# Side chains at the interface of a minibinder and a LysR substrate-binding domain

The starting design is a helical minibinder of 74 residues that lies against a largely helical surface of a LysR substrate-binding domain-containing protein from Comamonas. All structures and binding outcomes described here are computed predictions, not measurements.

Target sequence: MDTEGLKLFLTVLEQGSLTRAAAVLDTSASLLSRKIAQLERECAGSLFHRTGRGVVPSELGRRLVPSAQRILAEAEGMRAEAQSMAGIPSGEVRLGLLPTVAMVIASQLYHEVKFRFPQVSLALYEGYTGQLEEWLDQGKIDVAVMFHYGKGIPQNQDLLAPVDACLIAGHGDPLTSSAHLPFDSLDGLPLVLPSAPSALRVALETLANRRRIRLNPVIEANSIQVQLQLVASGGCYTIIPFHAVVPQLQNGQLQASVITQPSIERWLTLQLTTQRPSTLATREVARGLRGILEDLAEQGAWGTTGRETS

Starting design: GETDAQRFIRFMHMYPLRLLLEAQREGKLIPGGAEYIRHFQRNRDFYRSLDPDFDALLAEATRLNAELERRARQ

The two are predicted to dock like this:
């Protein structure tokens, strides 16, 4: 059972058709069929069933998917380790990012990789923290950038920078006219928040309970674009990092105040998957990403926490 | 003075030129470096509005690119 055969198997599963898989793999359907038949003989069972619309996985095929994925990941790890001894980063790096982070670092990371590691290709995935953690646990992504809330050092994560939580409002809002705003000012405000159990939502509810104030989520929205549109139209507020609203702050559409007394403690973190050994490419991309995120911290992208103490 | 938003925007747009110069100062010829230089030249007014050092940085990157290309042909 070779890795070429496993890759062909997973591609056929993904495409649902031998013809489409052959096109994707730039090979003939007859060659692909023969390699699949060889793999089925080695497994002593069929991996697919033919349908009128293509193929579907058999019970055995479905059960083998996780093992096939692990074998291919291990083989890629071996190849990358051999290349790391040659000192040339290469291959694909799958990176999971929070949307607010992706919108500000994608360009910088692209140019860094293009200039320094031209044999590396990037695949960027966007998700919220819980989804990014799931993708890391599944090995779907190699590295993720997330928020960690609260005190303490999270296991298996690098703490990169503190990230301000800002109350965001539309133009002319009197509450957000000052650079800072006490947490208790959130009491009863019409808020646009992500749905529970988002990490932000949990942190806000926990702190509100300790401060004996009541959060008033008038709408739940998980899309930053929707949150900003609602807030810009007036009559509600949201909680978003400074870097996500820079254009709107510059042109005066929005206003931002850093929430303090207490602050909502959170950190930008970086974590690698534990499903496989890291490749040289993954380590170098993570190093470059860490550098970009730290440079942005120095430029104030994550907020003013480091310049002012509460 | 420069606002946090202005500083952030300047950092983001100037990043490819800073990265190019960093590599060139280490003696590395960047594939496509001439294409980056042409991009900066076509957009001078935009970059000048962001960074008062832009013209000097672009002149250095242009000179280093030409020098590194010459060395690569030897």
């Amino acid at each position: 059972m070779d890795t070429e055969g496993l890759k062909l198997f997973l591609t056929v599963l993904e495409q649902g058709s031998l013809t489409r898989a052959a096109a994707v793999l730039d090979t003939s359907a007859s060659l692909l069929s023969r390699k699949i038949a060889q793999l089925e003989r080695e497994c002593a069972g069929s991996l697919f069933h033919r349908t009128g619309r293509g193929v579907v996985p058999s019970e055995l095929g479905r059960r083998l998917v996780p093992s096939a994925q692990r074998i291919l990941a291990e083989a890629e790890g071996m190849r990358a380790e051999a290349q790391s001894m040659a000192g040339i980063p290469s291959g694909e790096v799958r990176l999971g990012l929070l949307p607010t982070v992706a919108m500000v670092i994608a360009s910088q990371l692209y140019h860094e990789v293009k200039f320094r590691f031209p044999q590396v290709s990037l695949a960027l995935y966007e998700g919220y923290t819980g989804q990014l953690e799931e993708w890391l646990d599944q090995g779907k992504i190699d590295v993720a950038v997330m928020f960690h809330y609260g005190k303490g050092i999270p296991q298996n994560q690098d703490l990169l920078a503190p990230v301000d939580a800002c109350l965001i409002a539309g133009h002319g809002d009197p509450l957000t006219s000052s650079a800072h705003l006490p947490f208790d000012s959130l009491d009863g405000l019409p808020l646009v928040l992500p749905s529970a159990p988002s990490a932000l939502r949990v942190a806000l509810e926990t702190l509100a309970n300790r401060r004996r104030i009541r959060l008033n989520p008038v709408i739940e929205a998980n899309s930053i674009q929707v949150q900003l549109q609602l807030v810009a139209s007036g009559g509600c507020y949201t909680i978003i990092p400074f870097h996500a609203v820079v254009p709107q702050l510059q042109n005066g559409q929005l206003q931002a105040s850093v929430i303090t007394q207490p602050s909502i403690e959170r950190w930008l973190t970086l974590q690698l998957t534990t499903q496989r050994p890291s490749t040289l490419a993954t380590r170098e991309v993570a190093r470059g990403l860490r550098g970009i995120l730290e440079d942005l911290a120095e430029q104030g992208a994550w907020g003013t926490t480091g310049r002012e103490t509460s | 003075g420069e606002t946090d938003a202005q500083r952030f925007i300047r950092f983001m747009h100037m990043y490819p030129l800073r990265l190019l110069l960093e590599a060139q100062r280490e003696g590395k010829l960047i594939p496509g470096g001439a294409e980056y230089i042409r991009h900066f030249q076509r957009n001078r007014d935009f970059y000048r509005s962001l960074d008062p050092d832009f013209d000097a940085l672009l002149a250095e990157a242009t000179r280093l690119n030409a020098e590194l290309e010459r060395r690569a042909r030897q």

The binder's first helix supplies most of the interface. Its Arg7, Phe8, Ile9 and Phe11 meet a patch that includes target Val246, Gln250, Leu296 and Gln299, and its Tyr15 hydrogen-bonds to target Glu112. Further along, binder Pro16 and Leu19 join the loop residue Ile30 and Tyr36 of the second helix around target His111 and Phe115.

## The amino-terminal turns of the first helix

The first variant, D4H, replaces a binder aspartate that only grazes target Phe242 and Arg307. Relative to the starting design, the change is not predicted to alter association appreciably, and it is not kept. His4 rests against target Phe242 and Gly300 and hydrogen-bonds to the backbone of Gln299 and Gly300, but these added contacts bring no evident benefit.

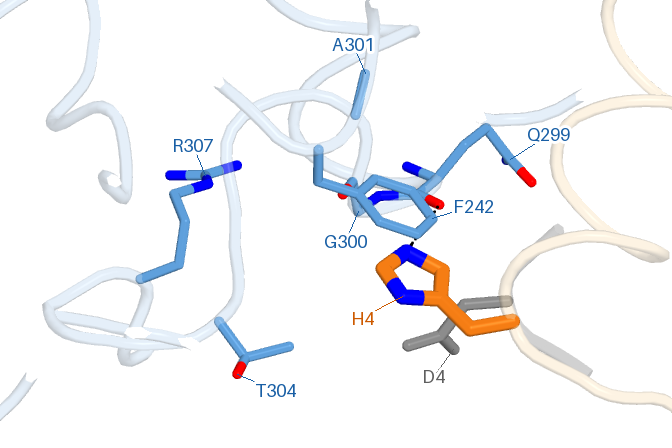
D4H near target Phe242, Gln299, Gly300 and Arg307, with the old side chain in gray, the new one in orange and target residues in blue. These views use one predicted model apiece and draw its polar contacts as dashes; the text follows the consensus of the predictions, so the two can differ.

F8V shrinks binder Phe8, which contacts target Val104, Val246, Leu296 and Ala301. Predicted binding improves greatly, and this variant becomes the running best. Val8 retains target Val246 and Ala301, gives up the other two and reaches Gln299. The ring may have been too bulky for this site, whereas a compact hydrophobic group could let the helix settle more comfortably.

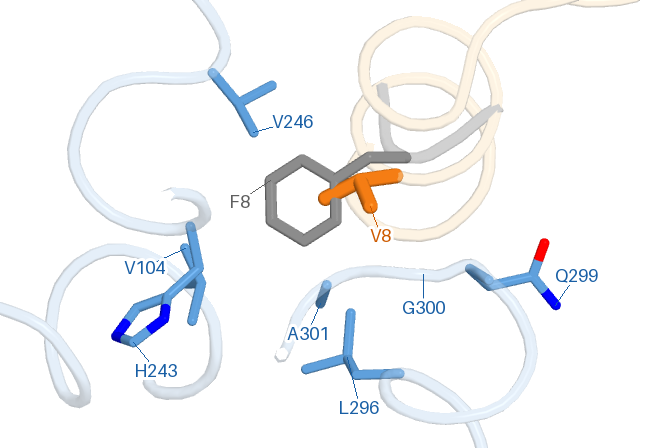
F8V among target Val104, Val246, Leu296, Gln299 and Ala301.

I9K places a charge at the neighbouring position, where binder Ile9 lies against target Val246 and Gln250. The modelled interface is likely far worse than that of the running best, so Ile9 stays. Lys9 merely brushes Gln250. Although binder Ala5 gains contact with that glutamine, including a hydrogen bond from its own backbone, binder Val8 loses target Val246 and binder Leu20 loses target Phe115. A long, charged side chain beside the nonpolar Val246 plausibly shifts the whole helix.

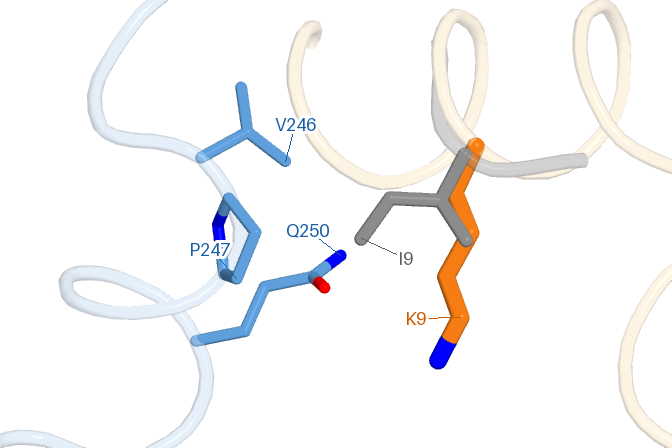
I9K beside target Val246, Pro247 and Gln250.

## The Phe115 patch and the flanks of the interface

I30T alters the binder loop residue that leans on target Phe115. The change is predicted to weaken association relative to the running best and is set aside. Thr30 still touches Phe115, so the likely difference lies in the quality of the contact: a smaller, more polar side chain covers an aromatic ring less well.

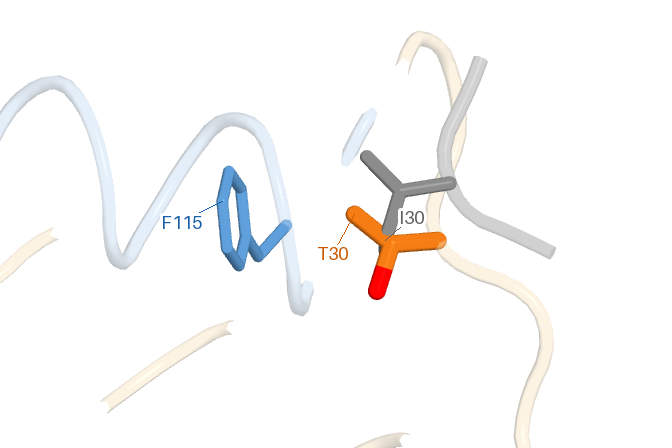
I30T next to target Phe115.

The next variant combines D4R and G32D. In the running best, binder Asp4 sits against target Phe242 and Gly300, while Gly32 has no lasting partner on the target. Computed binding improves, and both changes are carried forward. Arg4 keeps the aspartate's contacts and adds a salt bridge to target Asp164, a contact with Thr304 and a hydrogen bond to the Gly300 backbone. Binder Asp32 pairs with target Lys114. Either charge pair could contribute, and this variant cannot separate them.

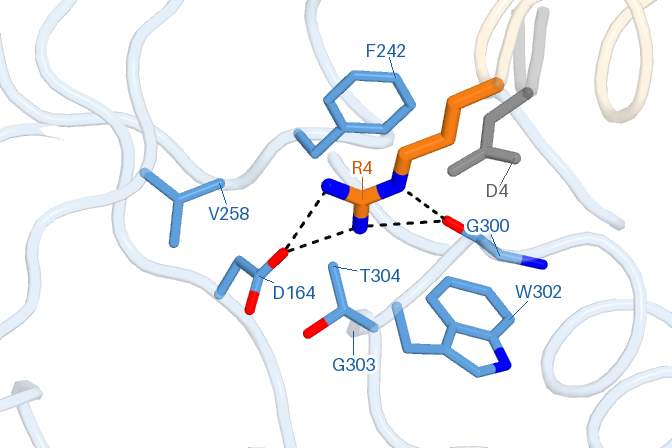
D4R with target Asp164, Phe242, Gly300 and Thr304.

A23L enlarges a binder alanine that makes no consistent contact with the target. The predicted interface is likely better, and the variant becomes the running best. Leu23 lies against target Phe115 and Arg116, while binder Leu20 loses its hold on Phe115. Nearby, binder Tyr15 settles against target Glu112, binder Glu22 forms a salt bridge with target Arg116, and binder Tyr36 hydrogen-bonds to target Lys114. The leucine appears to extend the hydrophobic cover of this patch and may steady the polar contacts around it.

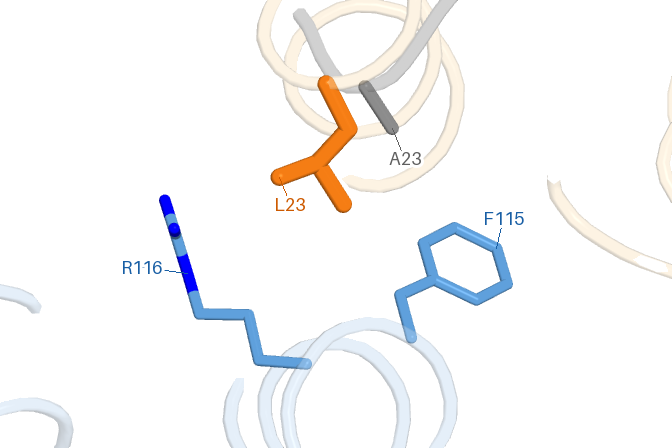
A23L facing target Phe115 and Arg116.

## The outer surface and the polar rim

A66E adds a charge to the binder's third helix, where Ala66 does not engage the target. Relative to the running best, predicted association is essentially unaltered, and the change is not kept. Glu66 likewise finds no partner, which probably explains the indifference. Elsewhere, binder Arg7 comes near the like-charged target Arg307 at no apparent cost.

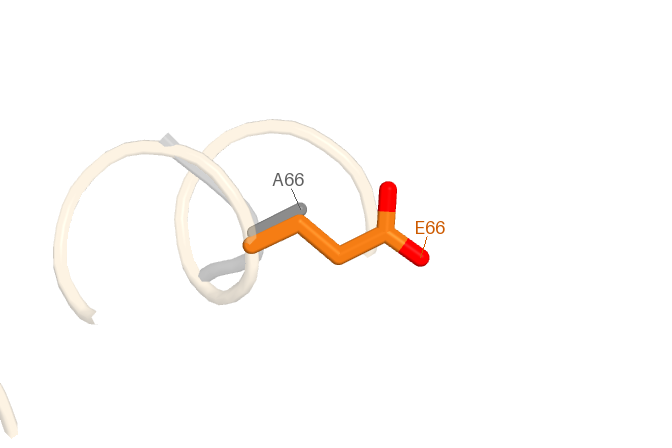
A66E, with no target residue close enough to be drawn.

R4V and E22A together replace two charged binder residues. Arg4 pairs with target Asp164 and contacts Phe242, Gly300 and Gly303, while Glu22 pairs with target Arg116. Predicted binding holds, and the running best stands. Val4 still meets Phe242 and Gly300, but Ala22 reaches nothing, and binder Tyr36 loses its hydrogen bond to target Lys114 as binder Asp32 draws against that lysine. Both lost salt bridges seem dispensable, perhaps because water competes well for charges at the rim.

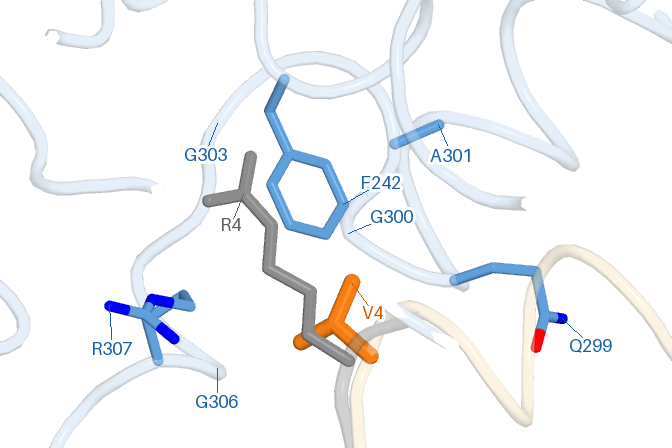
R4V near target Phe242, Gly300 and Gly303.

A5S adds a hydroxyl to binder Ala5, which lightly touches target Phe242, Val246, Leu249 and Gln250. The modelled interface is likely equal to that of the running best, so alanine remains. Ser5 hydrogen-bonds to Gln250, which may only repay the bonds to water that both groups give up.

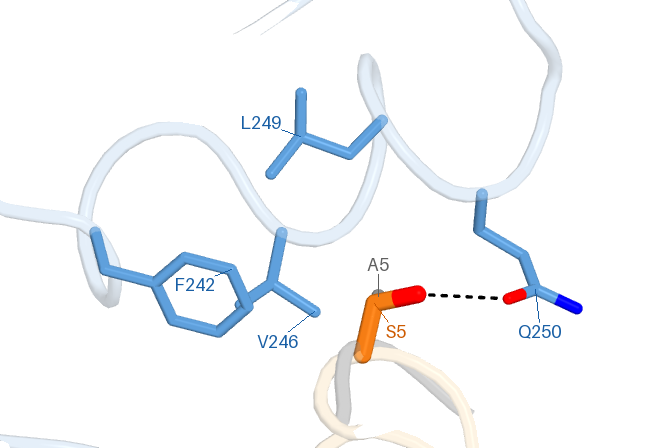
A5S beside target Phe242, Val246, Leu249 and Gln250.

## Along the binding face of the first helix

R7T and L23F act at opposite ends of the helix. Binder Arg7 hydrogen-bonds to the backbone of target Gln299, and binder Leu23 covers target Phe115 and Arg116. The pair is not expected to alter association relative to the running best, and neither change is retained. Thr7 touches Gln299 without the hydrogen bond, and Phe23 keeps both of the leucine's partners. Binder Arg4 and Val8 loosen from target Gly300 and Gln299, respectively. Phenylalanine seems to do the same job as leucine, although the two changes could offset each other.

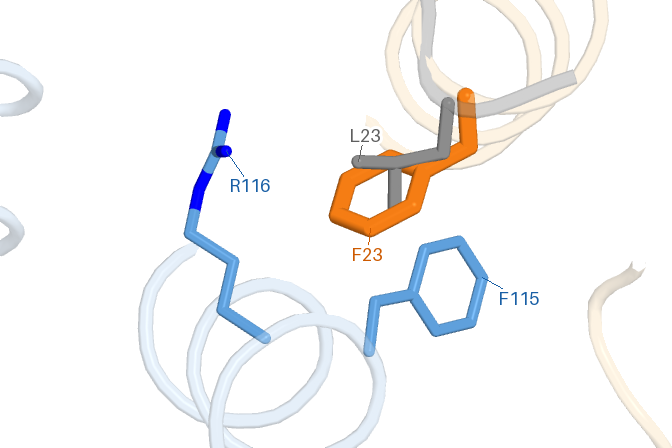
L23F against target Phe115 and Arg116.

L23V instead shortens the leucine that meets target Phe115 and Arg116. Computed binding holds, and Leu23 stays in the running best. Val23 reaches only Arg116, and binder Tyr15 eases away from target Glu112. However, binder Leu20 and Pro31 now contact Phe115, and binder Glu26 pairs with Arg116, so neighbours may compensate for the smaller side chain.

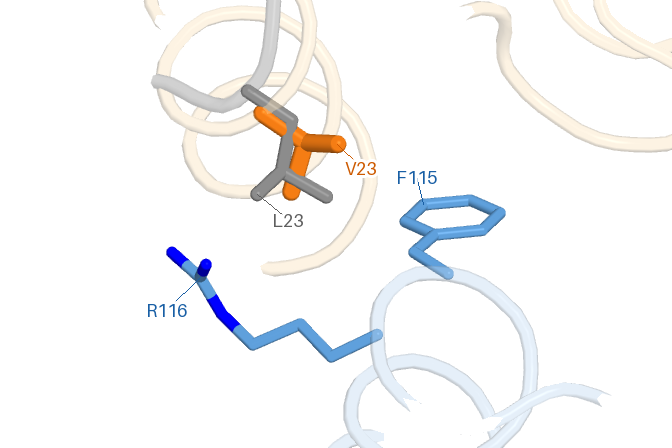
L23V with target Phe115 and Arg116.

L19F and L20Y introduce adjacent aromatic rings. Binder Leu19 nestles among target His111, Glu112 and Phe115, whereas Leu20 only skims Phe115. The predicted interface is likely worse than that of the running best, and both leucines stay. Phe19 keeps His111 and Glu112 but trades Phe115 for Arg116, and Tyr20 contacts and hydrogen-bonds to His111. Binder Lys28 and Pro31 gain Phe115, yet binder Glu22 and Leu23 lose Arg116, and Tyr15 sits less closely on Glu112. Crowding is a plausible cause, though neither ring can be blamed alone.

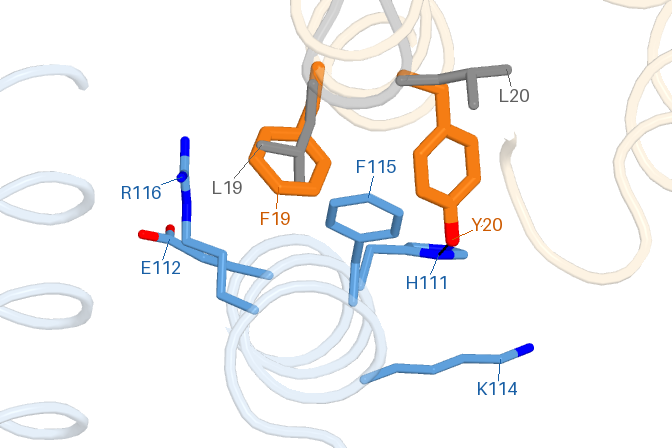
L19F and L20Y among target His111, Glu112, Phe115 and Arg116.

R7S replaces the binder arginine that hydrogen-bonds to the backbone of target Gln299. Relative to the running best, modelled association is about the same, and Arg7 is retained. Ser7 scarcely reaches Gln299, which suggests, as the threonine variant does, that this hydrogen bond contributes little.

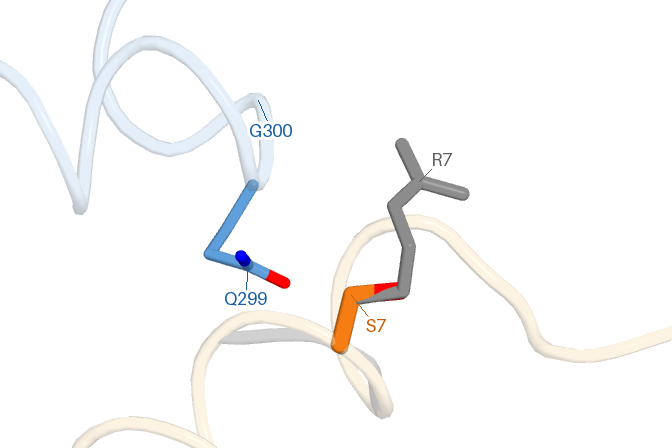
R7S near target Gln299 and Gly300.

R4A and I9T trim two binder side chains: Arg4, which contacts target Asp164, Phe242, Gly300 and Gly303, and Ile9, which contacts target Val246 and Gln250. Predicted binding holds, and neither change is adopted. Ala4 still lies against Phe242 and Gly300, Thr9 keeps only Gln250, and binder Arg7 settles onto target Gln299. Since threonine is tolerated here, the penalty for Lys9 more likely reflects its charge or length than the loss of isoleucine's contact with Val246.

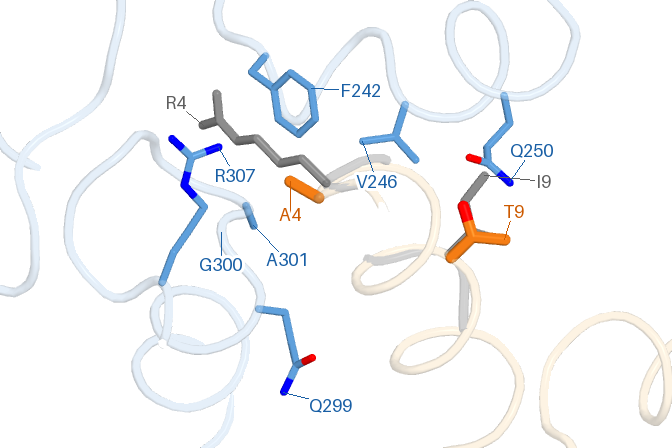
R4A and I9T beside target Phe242, Val246, Gln250 and Gly300.

## The interface as a whole

The best design overall carries F8V, D4R, G32D and A23L, and is predicted to bind far better than the start, with a confidently modelled interface.

Final design: GETRAQRVIRFMHMYPLRLLLELQREGKLIPDGAEYIRHFQRNRDFYRSLDPDFDALLAEATRLNAELERRARQ

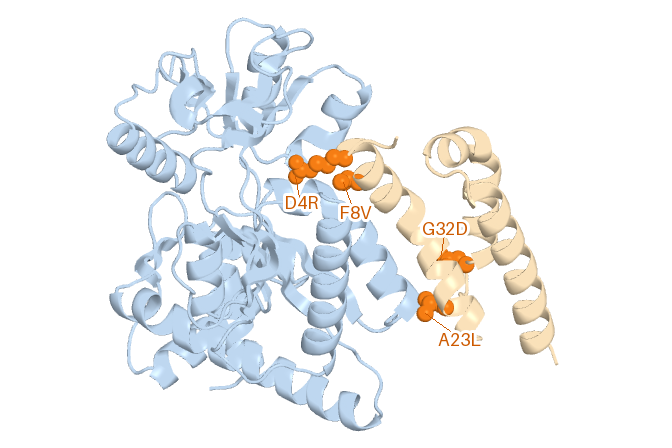
The final complex, with the target in pale blue, the binder in pale orange and the side chains that differ from the start as orange spheres.

The predictions favor a helix that spans two patches of the target. Against target Val246 and Ala301, binder position 8 strongly prefers compact valine to phenylalanine, and position 9 accepts β-branched isoleucine or threonine. Around target Phe115, they favor isoleucine at binder position 30 and a hydrophobic residue larger than alanine at 23, where leucine, valine and phenylalanine all serve. Binder Phe11, Met12, Tyr15, Pro16 and Tyr36 also line the interface, but their preferences are untested.

At the rim, binder Asp32 opposite target Lys114 is a reasonable choice, although its effect is never isolated, while positions 4 and 7 accept varied side chains. The predictions argue against a bulky ring at 8, lysine at 9, threonine at 30 and paired aromatics in place of the leucines at 19 and 20. On this surface, they reward well-fitted hydrophobic side chains more consistently than additional hydrogen bonds.